Side-chain swaps in a nanobody against a Rieske domain-containing protein

The target is a Rieske domain-containing protein from Streptomycetaceae, possibly just one domain of it: MGSIGTARLLICNGGESALELTVEPWAETHQLLPKQTWVVVTHSPAADGSWSGTLRKNQPLQVDHRPESITVWVNGNCFHLSDADENVIDSADWHCPAQGAFS

The starting nanobody, numbered sequentially rather than by an antibody scheme: QVQLVESGGGLVQAGGSLRLSCAASGFTDPIWYIRWYRQAPGKEREWVAAINWDGGITYYADSVKGRFTISRDNAKNTVYLQMNSLKPEDTAVYYCNVVTLDEYGRPQEYWGQGTQVTVSA

Co-folded model of the target and the binder:
């Protein structure tokens, strides 16, 4: 039995202007407002929880920053986007076993 | 020199099936993702499905989950979209999208010209 491979990324907009945040490959786009902090969570597709079978070997996430945007490329099989208080903003795969049942 | 050639579109009745192909050639950088998008007349282009090239991980929009299947043939550098249980709302031009990584790890996107899928009631 393997453990569930989890990766977390905190993103804080410390500036004065909104940032367009996109989660790929799902093409999910949101506006991250000044002073907001969001958390992106993803889980490994491997049964043993490893990331070794993903592109870029053991890199669960890639962040590409541009002046007015952030793109988070996810190498896991799901994403979960929440604010700092764990209020759900968006997700792909509402029934992801690693996060339990989401309604 | 980079070429993306979509094929397999056509006219089909509701409930029918089609298989789209995207043949990729001429890329010098490694392919990270191959994705399908679609655009209906007067609508914005929308994401449909993706496959992570090396790991074979597949991703689907909620509107097509359970009906469409993305797959690959690495020997031919070709990605397929098997579309089953087609509905009139699936009518669109379907575009292949390739994401590569350059030697510095920067993503670059390439688009095909599209193939028309028309689903009649």
């Amino acid at each position: 039995m393997g453990s569930i491979g989890t990766a977390r990324l905190l993103i804080c907009n410390g500036g004065e202007s909104a940032l367009e945040l996109t989660v790929e490959p799902w093409a999910e786009t949101h506006q991250l407002l000044p002073k907001q902090t969001w958390v992106v969570v993803t889980h490994s597709p491997a049964a043993d929880g490893s990331w070794s079978g993903t592109l870029r070997k053991n890199q669960p996430l890639q962040v590409d920053h541009r002046p007015e945007s952030i793109t988070v490329w996810v190498n896991g099989n799901c994403f979960h986007l929440s604010d700092a208080d764990e209020n759900v903003i968006d997700s792909a795969d509402w029934h992801c076993p690693a996060q339990g049942a989401f309604s | 020199q980079v070429q993306l050639v979509e094929s397999g579109g056509g006219l089909v009745q509701a409930g029918g099936s089609l298989r789209l192909s995207c043949a990729a050639s001429g890329f010098t950088d490694p392919i990270w993702y191959i994705r399908w998008y679609r655009q209906a007349p007067g609508k914005e282009r929308e994401w449909v499905a993706a496959i992570n090239w090396d790991g074979g991980i597949t991703y689907y929009a909620d509107s097509v989950k359970g009906r469409f299947t993305i797959s690959r043939d690495n020997a031919k550098n070709t990605v397929y979209l098997q579309m089953n249980s087609l509905k009139p709302e699936d009518t669109a031009v379907y575009y292949c999208n390739v994401v590569t990584l350059d030697e510095y790890g920067r993503p670059q996107e390439y688009w095909g010209q599209g193939t028309q899928v028309t689903v009649s009631a």

All structures and binding outcomes here are computed, and none has been measured.

The first round swaps L101E in CDR3, and it flags as a possible no-op for affinity. The binder's Leu101 rests against target Arg56, and glutamate turns that contact into a salt bridge. Elsewhere, binder Tyr33 picks up target Leu55, while binder Trp32 loses its hydrogen bond to target Asn75. The gains and losses may simply cancel. The starting design stays as the reference, meaning the best design so far, on which each round builds.

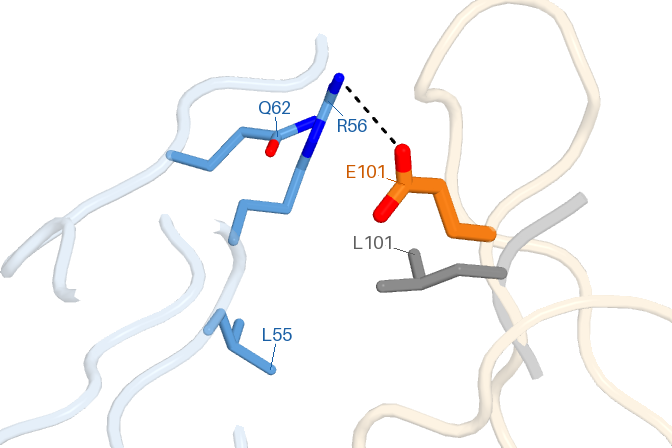
L101E beside target Leu55, Arg56 and Gln62, with the old side chain gray, the new one orange and target residues blue. Each close-up shows one of several predicted models, with close polar atoms joined by dashes; some don't hold up in repeat predictions, and the text doesn't count them.

Round two combines R35Y, Y59R, L101G and G105A. After these swaps, predicted affinity is much lower. In the reference, the binder's CDR1 Arg35 forms a salt bridge with target Glu24, and its CDR2 Tyr59 lies against target Pro25 and Trp26 while hydrogen bonding to the Gly76 backbone. Tyrosine at 35 cannot keep that charge pair, and glycine at 101 has no side chain to offer target Arg56. The variant has no reliable modelled placement, and no single swap can be blamed.

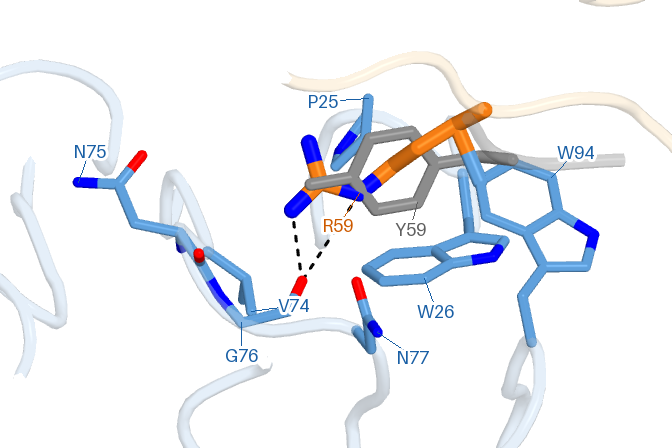
Y59R with target Pro25, Trp26, Val74 to Asn77 and Trp94.

Round three brings R35P, N52H, D54E and G105R. Against the reference, the set is predicted to make a far poorer binder. Proline removes the salt bridge to target Glu24 and generally suits a strand badly. In CDR3, a long arginine replaces Gly105, whose backbone hydrogen bonds to target Gln62. The binder's Asn52 and Asp54 only graze the target to begin with. The new complex is too uncertain to show which change matters.

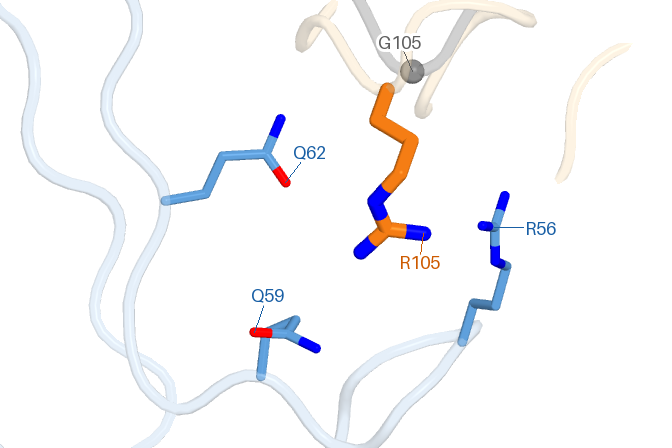
G105R near target Arg56, Gln59 and Gln62.

Round four tries R35Y, N52V, Y59W and P107Q, which flag as a possible affinity loss. The binder again gives up Arg35, along with the CDR3 Pro107 ring that sits against target Asp64 and Trp73, and it puts a larger ring at 59. The model cannot settle on a bound arrangement. Every set that removes Arg35 so far fares badly, which suggests it matters, though it never changes alone.

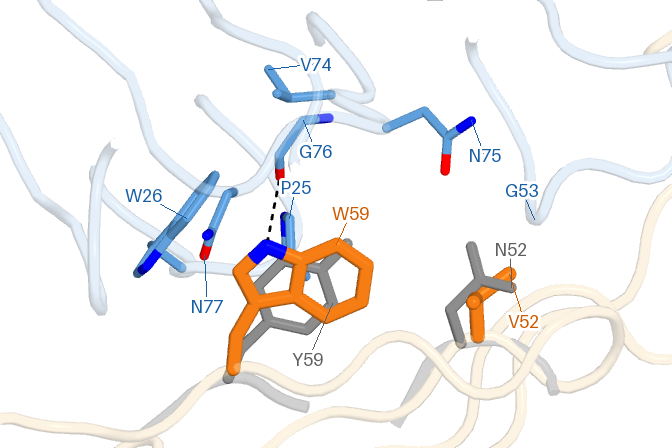
Y59W and N52V among target Pro25, Trp26, Gly53 and Val74 to Asn77.

Round five makes a single swap in CDR1, Y33V, after which predicted affinity is lower. The binder's Tyr33 touches target Pro25 and Trp73, and hydrogen bonds to Asn75 and the Val74 backbone. Valine is short and has neither ring nor hydroxyl, so it plausibly cannot span this patch. That is an inference from the old contacts, since the new ones are uncertain.

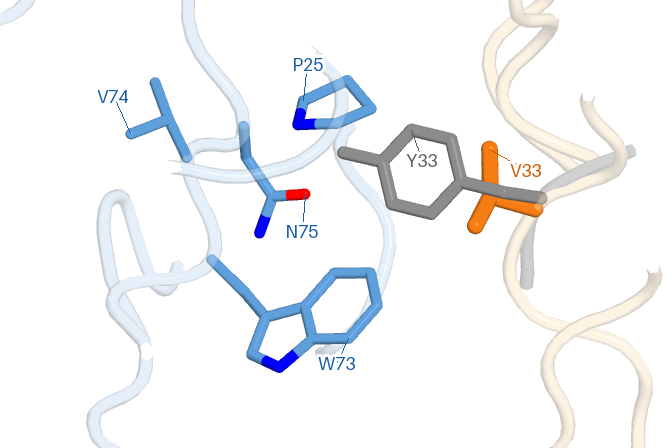
Y33V facing target Pro25, Trp73, Val74 and Asn75.

Round six moves next door with W32D, which is predicted to leave a poorer binder than the reference. The binder's Trp32 covers target Leu55, Gln62 and Trp73 and hydrogen bonds to Asn75. A small, charged aspartate would give up most of that surface and be costly to bury beside leucine and tryptophan. That is the likely explanation, although no dependable docked structure emerges to confirm it.

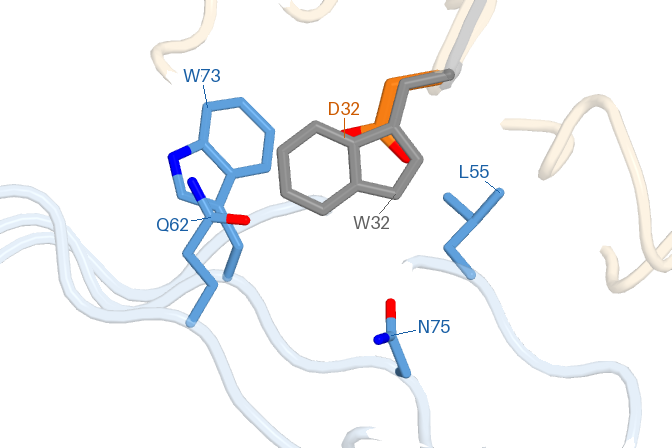
W32D with target Leu55, Gln62, Trp73 and Asn75.

Round seven groups Y33L, D54F, L101I and P107T, and flags as a possible no-op for affinity. The binder's Leu33 keeps target Trp73 but loses Pro25 and the tyrosine's hydrogen bonds. Its Phe54 settles against target Leu55, and its Ile101 shifts from Arg56 to Leu55. Thr107 gives up target Trp73 and only skims Gln62 and Asp64. New hydrophobic contact around Leu55 may be offsetting the losses. The reference stays unchanged.

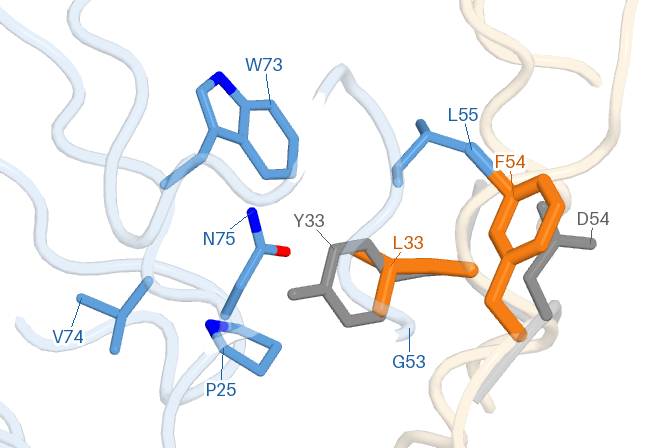
Y33L and D54F with target Pro25, Gly53, Leu55, Trp73, Val74 and Asn75.

Round eight is I31M in CDR1, after which predicted affinity is about the same. The binder's Ile31 only brushes target Leu55, and methionine finds no lasting partner. This side chain seems to contribute little either way, and the swap is not kept.

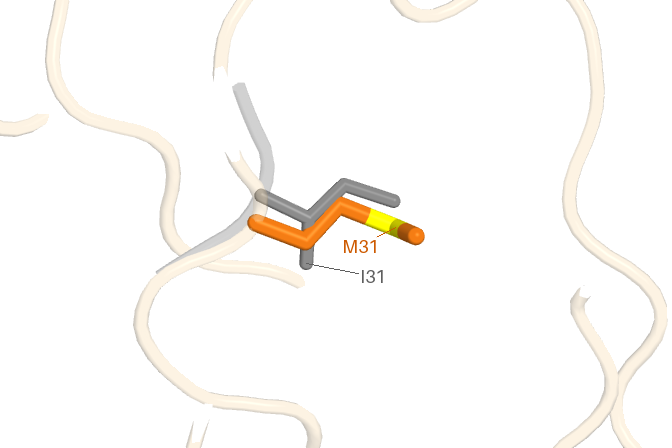
I31M, with no target residue close enough to be drawn.

Round nine tests Y33F. Against the reference, it is predicted to make a better binder. The binder's Phe33 keeps the ring against target Pro25 and Trp73, but loses the hydrogen bonds to Val74 and Asn75. Meanwhile, binder Asn52 in CDR2 gains a hydrogen bond to target Asn75. My reading is that the ring does the useful work, and the hydroxyl is dispensable when another residue can satisfy Asn75. Y33F is carried forward in the new reference.

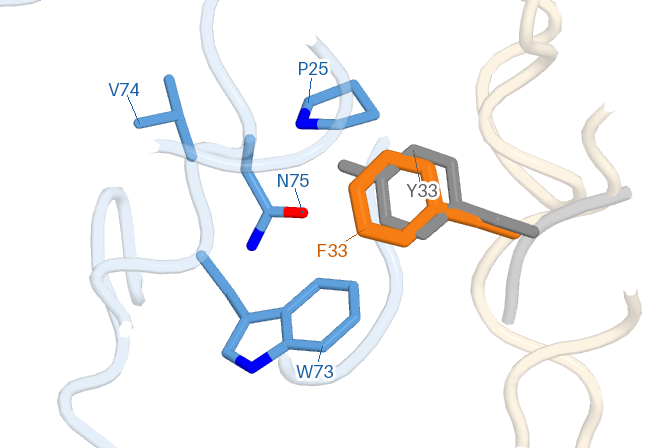
Y33F next to target Pro25, Trp73, Val74 and Asn75.

Round ten combines I57V, Y59F, L101I and P107E, and the flag is a possible large affinity loss. Valine shortens the binder side chain that touches target Pro45, and phenylalanine at 59 cannot keep the hydrogen bond to the target's Gly76 backbone. Glutamate at 107 would put a negative charge near target Asp64. Any of these could hurt, but the variant cannot be placed reliably enough to tell.

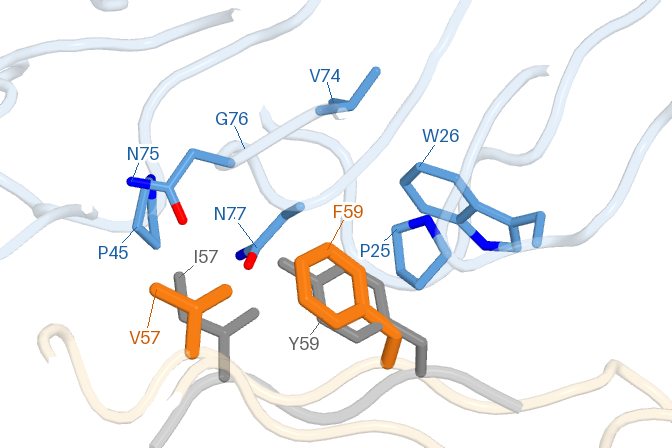
Y59F and I57V with target Pro25, Trp26, Pro45 and Val74 to Asn77.

Round eleven applies W32F, Y59H, L101F and P107L, after which predicted affinity is much lower. The binder's Phe32 still touches target Leu55 and Asn75, but loses Gln62, Trp73 and the hydrogen bond. His59 keeps target Trp26 and reaches Asn77 and Trp94, at the cost of Pro25 and the bond to Gly76. Phe101 retains target Leu55 and Arg56, while Leu107 keeps Trp73 but drops Asp64. The interface thins in several places, so the damage may well be shared.

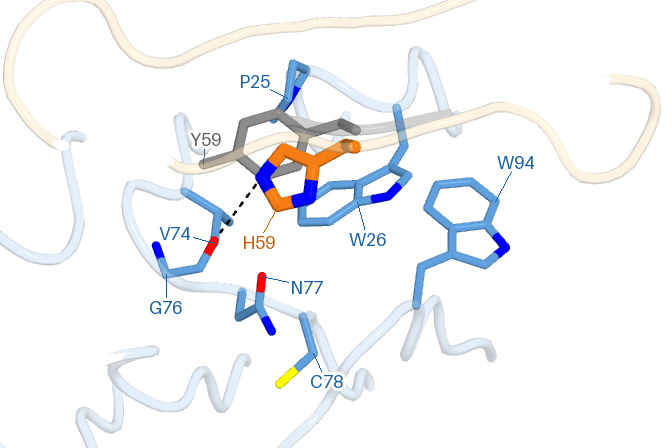
Y59H among target Pro25, Trp26, Val74, Gly76, Asn77, Cys78 and Trp94.

Round twelve is D54E in CDR2, predicted to leave the binder essentially unchanged from the reference. The binder's Asp54 sits at the fringe, in slight contact with target Gly53 and Leu55. The longer glutamate leans properly against Leu55, but that extra contact seems to be worth little. It is not kept.

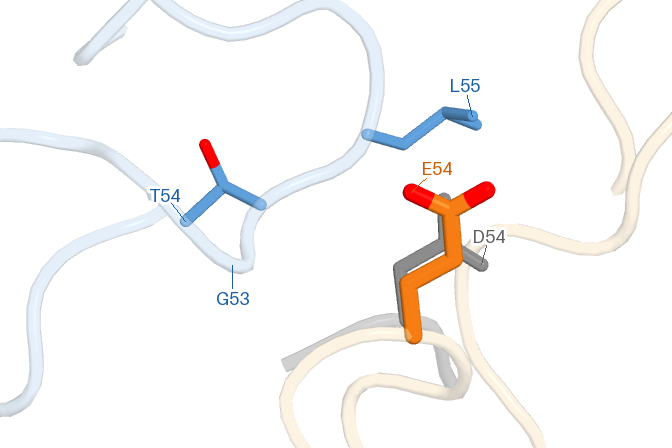
D54E alongside target Gly53, Thr54 and Leu55.

Round thirteen tries D54A, which flags as a possible no-op for affinity. The binder's Ala54 lightly touches target Gly53, Thr54 and Leu55, and its Tyr59 gains contact with target Asn77. Since neither lengthening nor removing the acid matters much, the position appears tolerant. The reference still carries only Y33F.

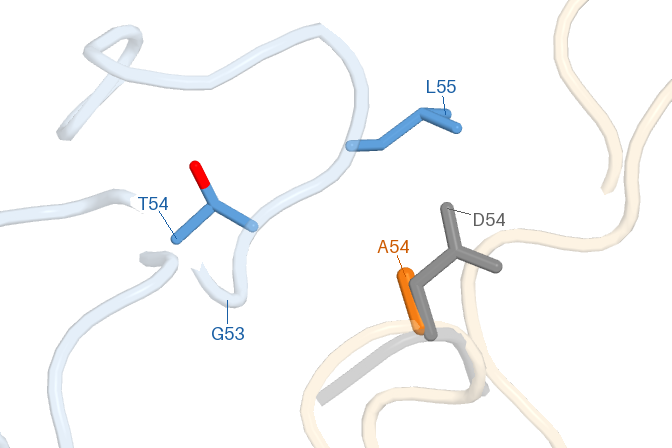
D54A beside target Gly53, Thr54 and Leu55.

Round fourteen joins D54A with G55T, V99T and D102N. After these swaps, predicted affinity is much higher. In the binder's CDR2, Ala54 now rests against target Leu55. Binder Thr55 loses the glycine's backbone hydrogen bond to target Gly53 and instead brushes Pro45, Gly53 and Thr54. In CDR3, Thr99 touches target Trp73 as valine did, and Asn102 just reaches target Arg56, where aspartate had no steady contact.

Further off, binder Arg35 gains a hydrogen bond to the target's Pro25 backbone and binder Tyr59 gains Asn77, while framework Trp47 loses its nonpolar contact with Pro25. The binder may be seating slightly differently, but these modest changes do not clearly explain so large a gain. D54A alone is neutral and the others are not isolated, so the credit belongs to the set. All four go into the new reference.

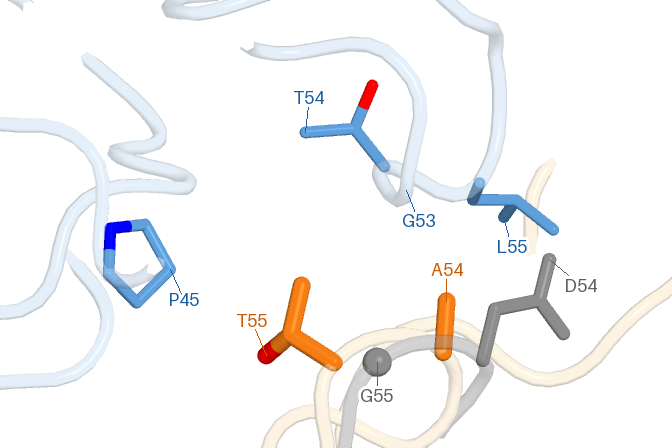
D54A and G55T with target Pro45, Gly53, Thr54 and Leu55.

Round fifteen makes I31L, A50V, T58P and G105R, together predicted to leave a far poorer binder than the reference. Valine adds bulk where the binder's Ala50 meets target Pro25, proline constrains the backbone between binder Ile57 and Tyr59, and arginine replaces the glycine that bonds to target Gln62. Crowding or backbone strain is plausible, but with no trustworthy bound structure the cause stays open.

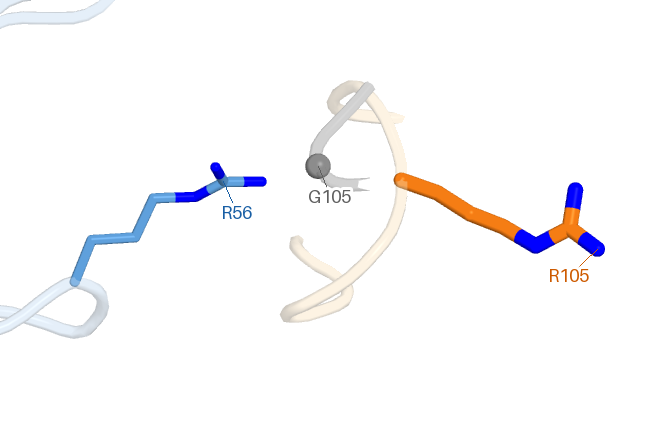
G105R near target Arg56.

Round sixteen is N52G in CDR2, flagged as a possible large affinity loss. Glycine removes the binder's hydrogen bond to target Asn75 and makes no steady contact of its own. Binder Arg35 also loses its bond to the Pro25 backbone and binder Ala54 lets go of target Leu55, although Trp47 regains Pro25. Asn52 probably helps hold the loop in place as well as satisfying Asn75.

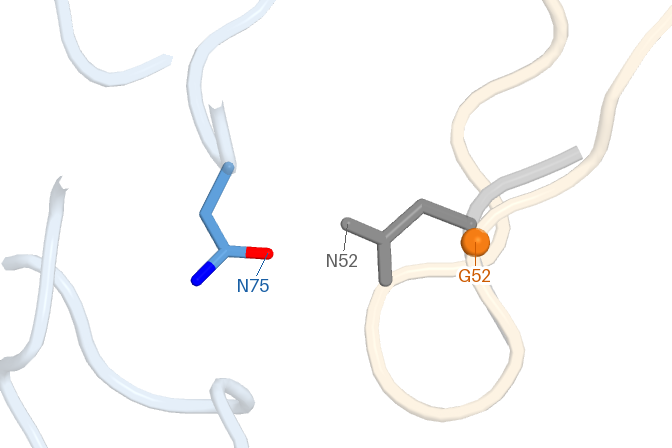
N52G opposite target Asn75.

Round seventeen swaps F33M, after which predicted affinity is much lower. Methionine is hydrophobic but flexible, and lacks the flat face that the binder's Phe33 presents to target Pro25 and Trp73. Its own contacts cannot be modelled with confidence. With valine also losing, and leucine tolerated only amid other swaps, shape seems to matter here beyond hydrophobicity alone.

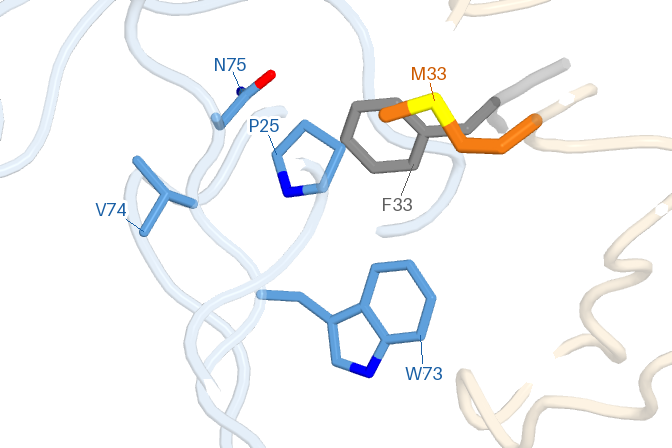
F33M with target Pro25, Trp73, Val74 and Asn75.

Round eighteen tests L101Y in CDR3. Against the reference, it is predicted to make a much poorer binder. Tyrosine touches target Leu55 and Arg56 just as leucine does, and the only contact lost is between binder Pro30 and target Leu55. That hardly explains the size of the drop. The ring may be too bulky, which would fit the earlier tolerance of glutamate alone and isoleucine in combination.

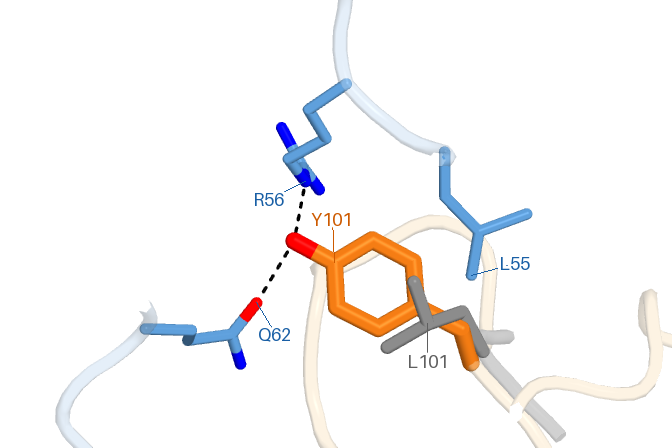
L101Y beside target Leu55, Arg56 and Gln62.

The best design overall comes from round fourteen and carries Y33F, D54A, G55T, V99T and D102N. It has a confidently modelled interface and is predicted to bind far better than the start: QVQLVESGGGLVQAGGSLRLSCAASGFTDPIWFIRWYRQAPGKEREWVAAINWATGITYYADSVKGRFTISRDNAKNTVYLQMNSLKPEDTAVYYCNVTTLNEYGRPQEYWGQGTQVTVSA

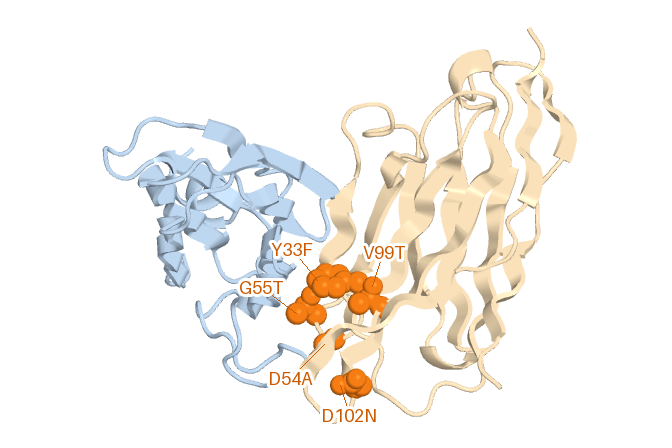
The whole final complex, with the target pale blue, the binder pale orange and side chains that differ from the start as orange spheres.

For this target, the predictions favor an aromatic core in CDR1: Trp32 covering target Leu55, Gln62 and Trp73, and Phe33 against target Pro25 and Trp73. With phenylalanine there, they also favor binder Asn52 as a hydrogen bond partner for target Asn75. Single swaps support all three positions.

Around that core, the favored design keeps binder Arg35 paired with target Glu24, Trp47 and Tyr59 around the target's Pro25 and Trp26, and a small Ala50. In CDR3, Gly105 meets target Gln62 and Pro107 meets Asp64 and Trp73. The evidence here is weaker, since these residues change only in groups or not at all. Binder position 101 appears to suit a medium-sized side chain, while 31 and 54 look forgiving. Ala54, Thr55, Thr99 and Asn102 are best carried together.

The predictions argue against aspartate at binder position 32, valine or methionine at 33, glycine at 52 and tyrosine at 101. Every set that replaces Arg35, Tyr59 or Gly105 also fares worse, so those are safest left alone.